The target is bacterial D-3-phosphoglycerate dehydrogenase.

Target sequence: MIHLPESTALVVGVGGIGAETARLCEAFGMRVVGVDARREDAPPGVAEMHPPEALDRLLPEADFVVVTVPHTPHTEGMMDAARFALMKPSAFLVNIGRGMTVKLDDLNRALRDGAIGGAGLDVYEVEPLPADHPLWTAPNVMLTPHVAGHGPYLDERRLEIVVDNARRFASGEALRNVVDKANRF

Starting minibinder: SEEEKREMREAIRRMVRKAAAELFDELERDLEERGMSAEERIEYLSAALILAQVFQRALLRQIS

The predicted pose of the binder on its target:
Amino acid sequence: MIHLPESTALVVGVGGIGAETARLCEAFGMRVVGVDARREDAPPGVAEMHPPEALDRLLPEADFVVVTVPHTPHTEGMMDAARFALMKPSAFLVNIGRGMTVKLDDLNRALRDGAIGGAGLDVYEVEPLPADHPLWTAPNVMLTPHVAGHGPYLDERRLEIVVDNARRFASGEALRNVVDKANRF
Amino acid sequence: SEEEKREMREAIRRMVRKAAAELFDELERDLEERGMSAEERIEYLSAALILAQVFQRALLRQIS
Repeated sequence: MIHLPESTALVVGVGGIGAETARLCEAFGMRVVGVDARREDAPPGVAEMHPPEALDRLLPEADFVVVTVPHTPHTEGMMDAARFALMKPSAFLVNIGRGMTVKLDDLNRALRDGAIGGAGLDVYEVEPLPADHPLWTAPNVMLTPHVAGHGPYLDERRLEIVVDNARRFASGEALRNVVDKANRF
Repeated sequence: SEEEKREMREAIRRMVRKAAAELFDELERDLEERGMSAEERIEYLSAALILAQVFQRALLRQIS
């Protein structure tokens, strides 16, 4: 049994993707707490809903912080050094919203200093992530393949890669278009 | 022992893979049934994939 049932997942942004994220976290047995600027009612799988003003109070309790918010003036750089310092040193940050919501220089520092346990990134401040970005050598960070973002005429190929990678993960095969961190994993 | 840790890591990987396979299959069916666009399906499946990887990594870190 995975020992995630005693874990708390803090889902920041509980819109379409955020609500699906909450459902997935609950399926792994986690307690899910949501933060959303507009949503007050808890969707299925969310134990509590809170306004954005509660974020700093909730961060110390979270084992996983999942950012799903759109990029706005209020969300730009919202995950910064001060907020990483509020997280548990064992906690993981996951950004599946927009790249500009997480300050990557601060994240790199937090990972290297052991201020947080790790991170999973599907989006970046600059896409593609520059080859010389220090995150390529940062500990405990997973960088997914370059399928984040949109291009209407490329969507079908991107979907093919994501579906294939889901299958590959489930079967233990190497993922396609993975950033090479082999020496770190 | 180091052998016990290796066996535990392998067990964690198998368990996460099995759970992920089931969740990915359910998600794909749900997204198709709902008529989601390719762009939306990419976002949801990518989210599920990164979450599964993060969950696996977090569990593996507990094995020193």

Everything said here about binding comes from computed structures and outcomes, not from measurements.

Problem: Does S46M/L59V improve predicted binding, or is it a liability? In the binder's second helix, Ser46 grazes the target's Asp122, Val147 and Val162, and Leu59 packs on its Ile2 and Leu4.

Solution: Neither; it is predicted to be neutral, so the starting design remains the current lead. Met46 settles against Asp122 and Val162, while the shorter Val59 keeps only Leu4. A small gain may offset a small loss.

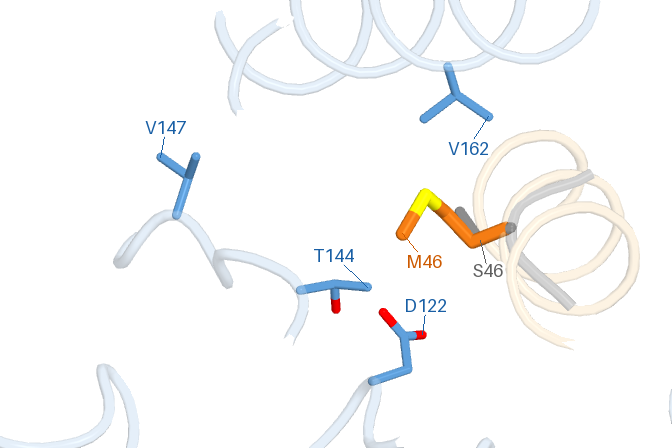
S46M near the target's Asp122 and Val162, with the old side chain gray, the new one orange and target residues blue. Dashes in these pictures mark polar contacts in a single prediction; only those that persist from model to model count as bonds in the text.

Problem: Is predicted binding impaired by R17Q/I50L? Arg17, in the binder's first helix, lies against the target's Ala170 and Gly172; Ile50, in the second, against Gly120 and Thr144.

Solution: Not at all; it is enhanced in the model, and this variant becomes the current lead. Gln17 retains Ala170, and Leu50 adds Val94, Leu121 and Asp122 to isoleucine's partners. Leucine branches farther from the backbone and may fit this strand surface better, though either mutation could be responsible.

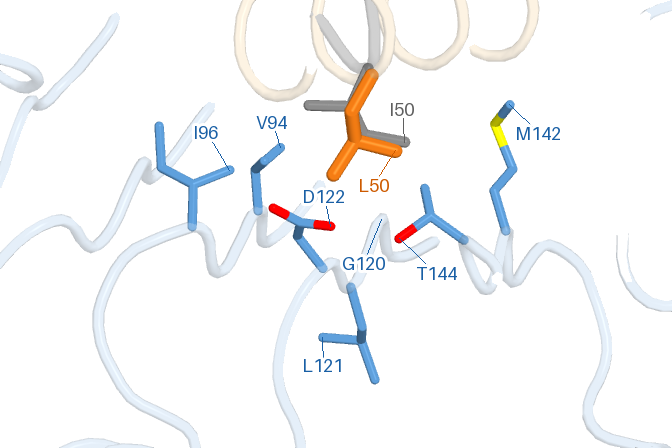
I50L among the target's Val94, Gly120, Leu121, Asp122 and Thr144.

Problem: Binder Leu50 occupies that strand surface, and Arg57, farther along its helix, rests on the target's Phe92 and Met142. Claim: the L50F/R57S variant and the current lead are predicted to bind about equally. True or false?

Solution: False; the variant is predicted to bind worse. Phe50 also reaches Ile96 and Met142, but binder Val54 loses the target's Phe64, Phe92 and Val94. Ser57 trades arginine's partners for Phe185. The ring may wedge neighboring packing apart.

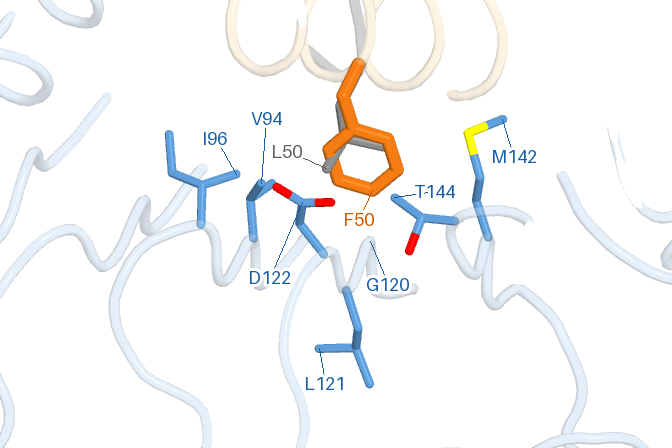
L50F with the target's Val94, Ile96, Met142 and Thr144.

Problem: Is predicted binding worse or better with R57G/Q62L? Binder Arg57 covers the target's Phe92 and Met142, while Gln62, near the binder's end, hydrogen-bonds to the backbone of the target's Met1 and Ile2.

Solution: Worse, in the model. Gly57 merely brushes Phe185, and Leu62 touches Met1 and Ile2 but cannot hydrogen-bond through its side chain. Both losses could matter, as could glycine's tendency to loosen helices.

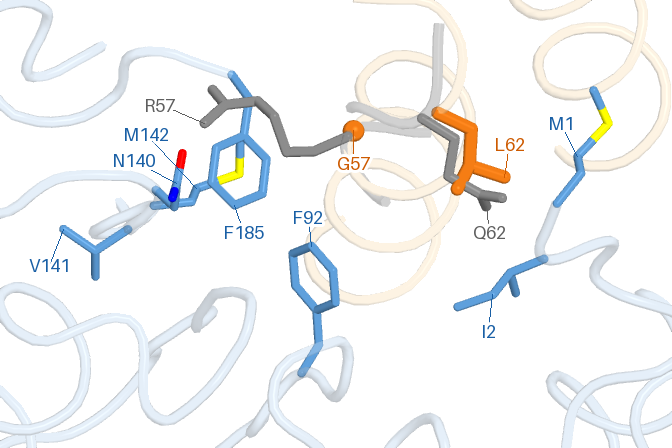
R57G/Q62L with the target's Met1, Ile2, Phe92 and Met142.

Problem: Could L49F/L51Y give the binder a tighter predicted hold? Midway along its second helix, Leu49 meets the target's Asn165, Ala166 and Phe169, and Leu51 nestles among Thr21, Leu24, Val66 and Val94.

Solution: No, the predicted hold is far looser. Phe49 adds Leu175, while Tyr51 keeps only Val66 and shifts toward Cys25, Phe28, Met30 and Phe64. Its hydroxyl-tipped ring probably suits the largely nonpolar pocket poorly, although it is not tested alone.

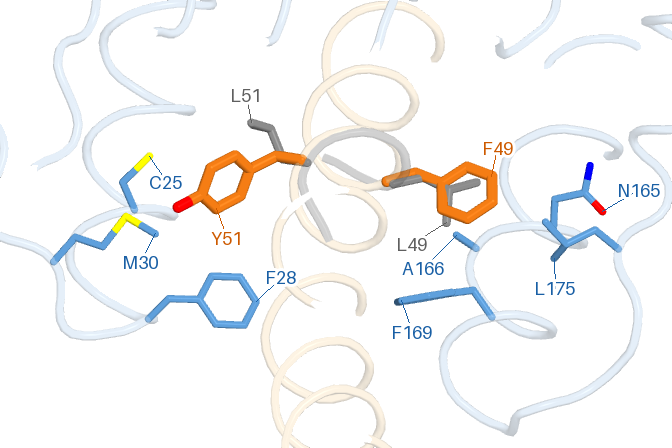
L49F/L51Y with the target's Cys25, Phe28, Met30, Phe169 and Leu175.

Problem: Does L50F/Q56H help predicted binding or hinder it? Binder Leu50 lies over the target's Val94 and Gly120, and Gln56, on the same helix, touches Phe169.

Solution: It is a predicted liability. His56 finds no steady partner, and with Phe50 present, binder Val54 again parts from the target's Phe64 and Phe92. The repetition strengthens the suspicion that phenylalanine is too bulky here.

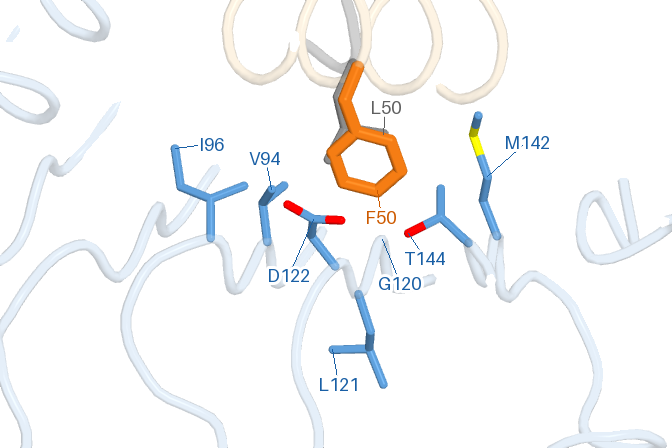
L50F beside the target's Ile96, Gly120, Asp122 and Met142.

Problem: Is predicted binding impaired by Q17H/F55L? Binder Gln17 touches the target's Ala170, and Phe55, in the second helix, sits among Leu4, Phe28, Met30 and Phe64.

Solution: Yes, the model finds it impaired. His17 keeps Ala170, but Leu55 loses Leu4, and binder Leu51 slips off the target's Val66 and Val94. This aromatic-lined hollow may need a full ring to fill it.

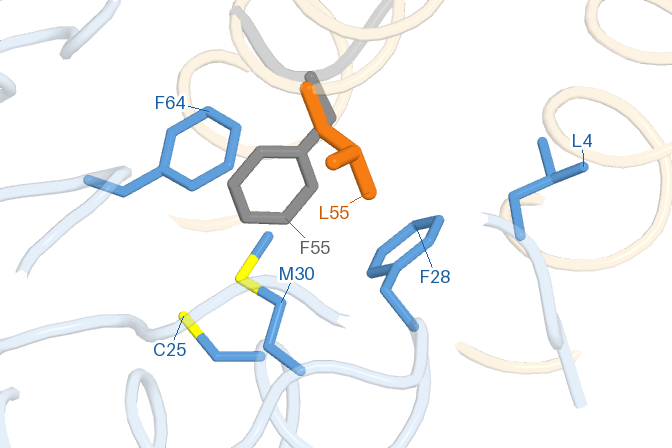
F55L among the target's Leu4, Phe28, Met30 and Phe64.

Problem: Ala19, in the binder's first helix, touches the target's Phe28, and Gln53, in the second, touches Phe169. Claim: A19K/Q53R leaves predicted binding about equal to the current lead's. True or false?

Solution: False; the variant is predicted to bind better and takes over as the current lead. Lys19 keeps Phe28 and hydrogen-bonds to the backbone of Ala27. Arg53 spans Met142, Phe169 and Leu175, and binder Arg57 gains a salt bridge to the target's Asp180. Both new side chains are long enough, it seems, to cover nonpolar surface while leaving their charged tips accessible.

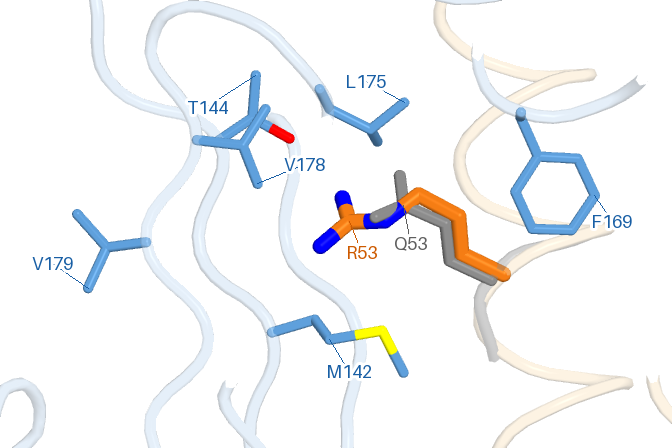
Q53R with the target's Met142, Phe169 and Leu175.

Problem: Is binding expected to be worse or better with E28V/A48W? Binder Glu28, in the first helix, only skims the target's Val163, as Ala48, in the second, does Leu24.

Solution: Worse, by prediction. Val28 has no lasting contact. Trp48 presses on Leu24 and Ala166, but binder Phe24 loses the target's Phe169 and the Asp180 salt bridge disappears. Tryptophan may overfill the space.

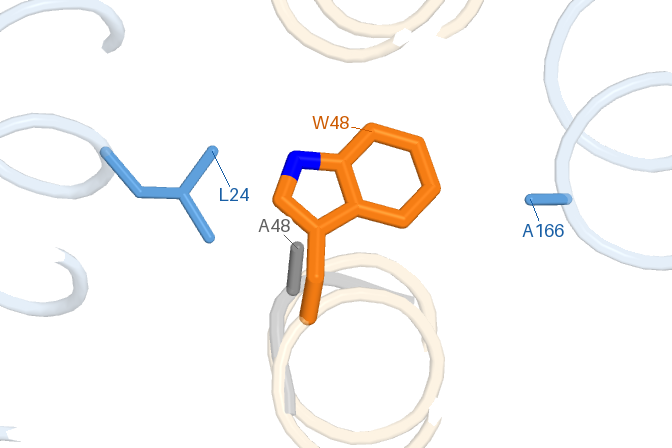
A48W beside the target's Leu24 and Ala166.

Problem: Could Q17V/L59I tighten the modelled hold on the target? Binder Gln17 rests on the target's Ala170, and Leu59 on Leu4.

Solution: No, the modelled hold loosens. Val17 adds Phe169 and Ile59 keeps Leu4, while binder Val16 loses Phe169 and the Asp180 salt bridge goes. Valine at position 59 was tolerated in the first round, which casts some suspicion on Val17, but the contacts do not settle it.

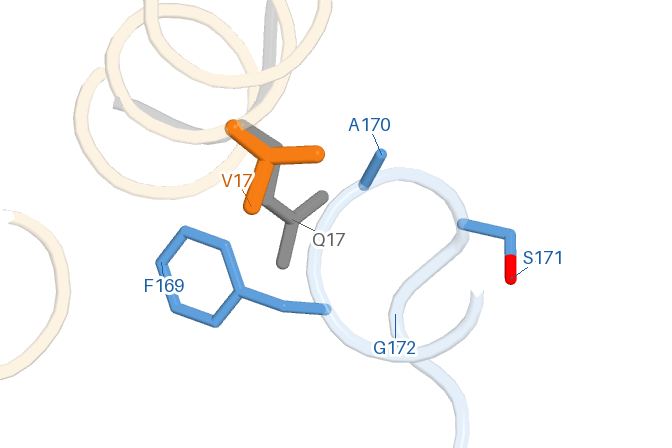
Q17V near the target's Phe169 and Ala170.

Problem: Does L49V/R61Y improve predicted binding, or is it a liability? Binder Leu49 contacts the target's Asn165 and Phe169, and Arg61, late in the second helix, contacts Phe92 and Gly117.

Solution: Neither; it is neutral in the model and is not carried forward. Val49 moves to Ala166 and Tyr61 to Asn140, with which binder Arg57 now forms a hydrogen bond. The new contacts may make up for the old.

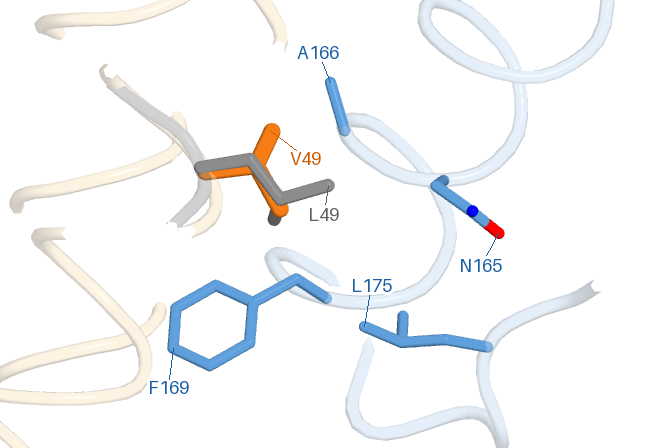
L49V with the target's Asn165, Ala166 and Phe169.

Problem: Is predicted binding impaired by I42A/R61H? Ile42, early in the binder's second helix, leans on the target's Asp155, Arg158 and Leu159, while Arg61 meets Phe92 and Gly117.

Solution: No, it is predicted to be preserved, and the current lead stays. Ala42 retains Arg158 and Leu159, binder Leu45 picks up the target's Val162, and His61 only grazes Asn140. Neither original side chain appears essential.

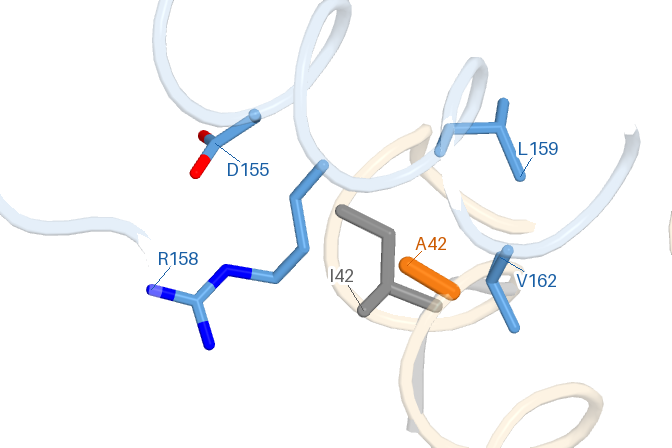
I42A with the target's Asp155, Arg158 and Leu159.

Problem: Binder Ala20, in the first helix, sits on the target's Phe169, and Leu50 covers Val94, Gly120, Leu121 and Asp122. Claim: the A20E/L50G variant and the current lead should bind about equally in the model. True or false?

Solution: False; the variant is predicted to bind far worse. The model cannot place it reliably, so its contacts are unknown. Putting a charge against an aromatic ring and removing a central leucine are both plausible causes.

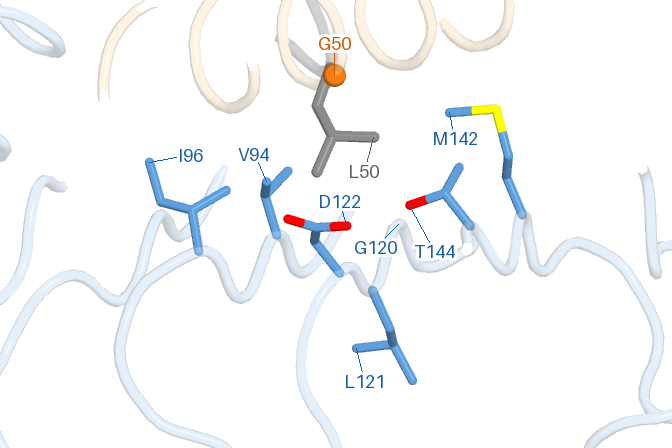
L50G with the target's Val94, Gly120, Leu121 and Asp122.

Problem: Is predicted binding worse or better with A21G/I42T? Binder Ala21, in the first helix, brushes the target's Ala170, and Ile42 lies against Asp155, Arg158 and Leu159.

Solution: Better, in the model, making this the current lead. Gly21 stays just in touch with Ala170. Thr42 packs on Arg158 and Val162 and hydrogen-bonds to the backbone of Leu159, while binder Ser46 gains a hydrogen bond to the target's Asp122. A small polar residue may seat this helix end better, though Gly21 could contribute.

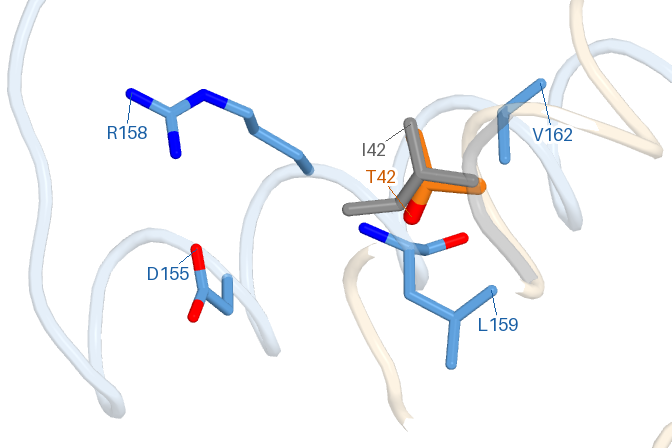
I42T with the target's Arg158, Leu159 and Val162.

Problem: Could L27R/R57Y give the binder a firmer predicted grip? Leu27, in its first helix, touches the target's Glu20, and Arg57 touches Phe92 and Met142.

Solution: No, the predicted grip is weaker. Arg27 forms a salt bridge with Glu20 but approaches the target's like-charged Arg23. Tyr57 adds Phe185 and a hydrogen bond to Asn140, yet binder Ser46 loses its bond to Asp122. That loss and the repulsion may outweigh the gains.

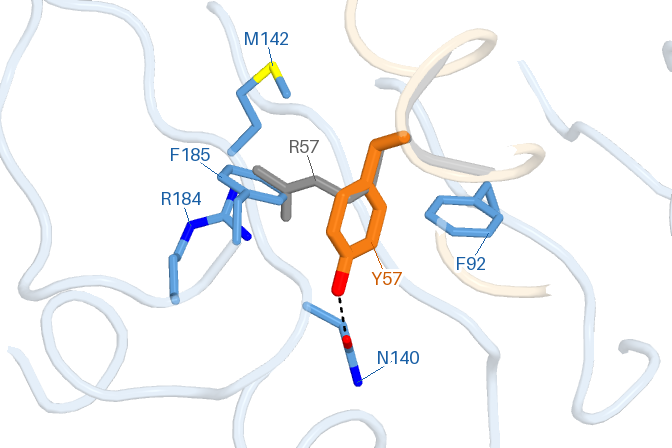
R57Y with the target's Phe92, Asn140, Met142 and Phe185.

Problem: Is G21I/R34Y an asset or a liability for predicted binding? In the binder's first helix, Gly21 skims the target's Ala170, and Arg34 forms a salt bridge with Glu20.

Solution: It is a liability in the model. Ile21 makes fuller contact with Ala170, but Tyr34 has no stable partner. Losing the charge pair is a likely cost, although isoleucine's bulk may also count.

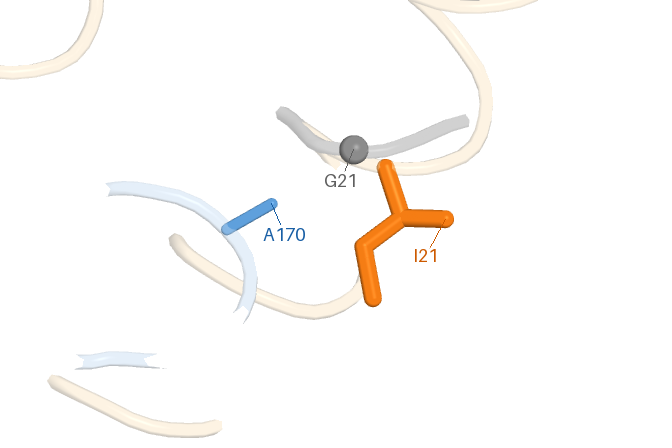
G21I beside the target's Ala170.

Problem: Does Y44L/A58G impair predicted binding? In the binder's second helix, Tyr44 lies across the target's Gly16, Ile17 and Glu20, and Ala58 touches Phe64 and Phe92.

Solution: Yes, the predicted impairment is severe. Leu44 keeps only Ile17, and Gly58 scarcely reaches either ring. Binder Phe55 and Leu59 also lose the target's Leu4, and the Ser46 hydrogen bond breaks. Thinning the packing toward both ends probably unseats the helix.

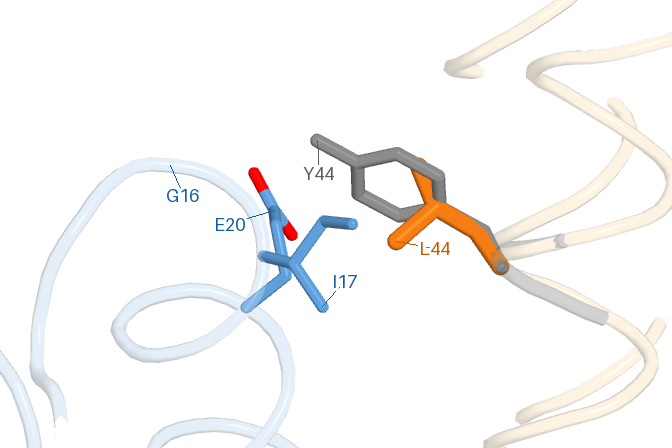
Y44L with the target's Gly16, Ile17 and Glu20.

Problem: Binder Arg34 pairs with the target's Glu20, and Val54, in the second helix, fits against Phe64, Phe92 and Val94. Claim: the R34G/V54Y variant is predicted to bind about as well as the current lead. True or false?

Solution: False; it is predicted to bind far worse. Gly34 loses the salt bridge. Tyr54 leaves Phe64 and hydrogen-bonds to Thr144 and the backbone of Leu121, while binder Leu50 loses Val94 and Ser46 loses its bond to Asp122. The ring probably intrudes on Leu50's space.

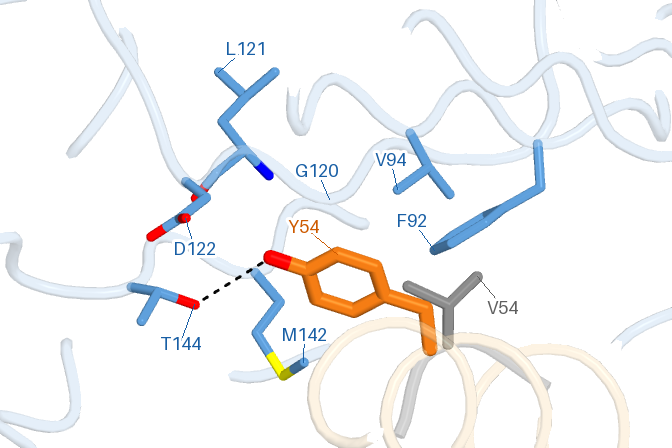
V54Y with the target's Phe92, Val94, Leu121 and Thr144.

The best design carries R17Q/A19K/A21G/I42T/I50L/Q53R and is predicted to bind far better than the start, with a confidently modelled interface.

Final sequence: SEEEKREMREAIRRMVQKKAGELFDELERDLEERGMSAEERTEYLSAALLLARVFQRALLRQIS

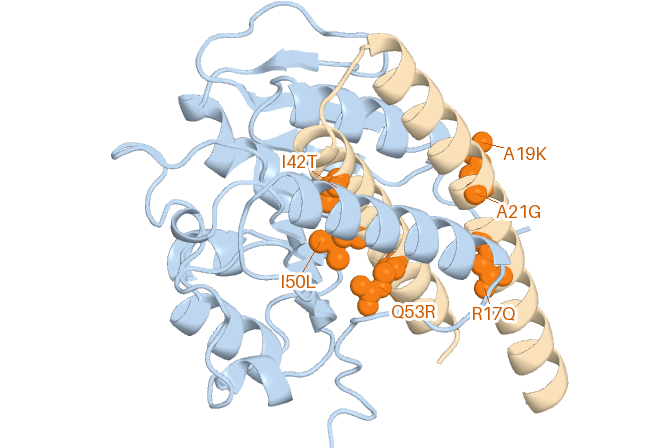
The final complex, with the target pale blue, the binder pale orange and side chains that differ from the start as orange spheres.

Because every round pairs two mutations, preferences at single positions remain inferences. The predictions favor a binder whose second helix carries a closely fitted nonpolar core: Leu50, Leu51 and Val54 around the target's Val94, Phe55 among its Leu4, Phe28, Met30 and Phe64, and Ala58 against its Phe64 and Phe92. Binder Tyr44 supplies a broad ring over the target's Gly16 and Ile17, and Ala20 a small nonpolar contact with its Phe169.

Around that core, they favor long, positively charged side chains at binder positions 19, 34, 53 and 57, glutamine at 17, and small hydroxyl-bearing residues at 42 and 46. Position 61 appears tolerant. They disfavor aromatic rings at 48, 50, 51 and 54, glycine at 50, 57 and 58, and giving up the salt bridge to the target's Glu20, suggesting that extra contacts help only when neighboring residues keep their fit.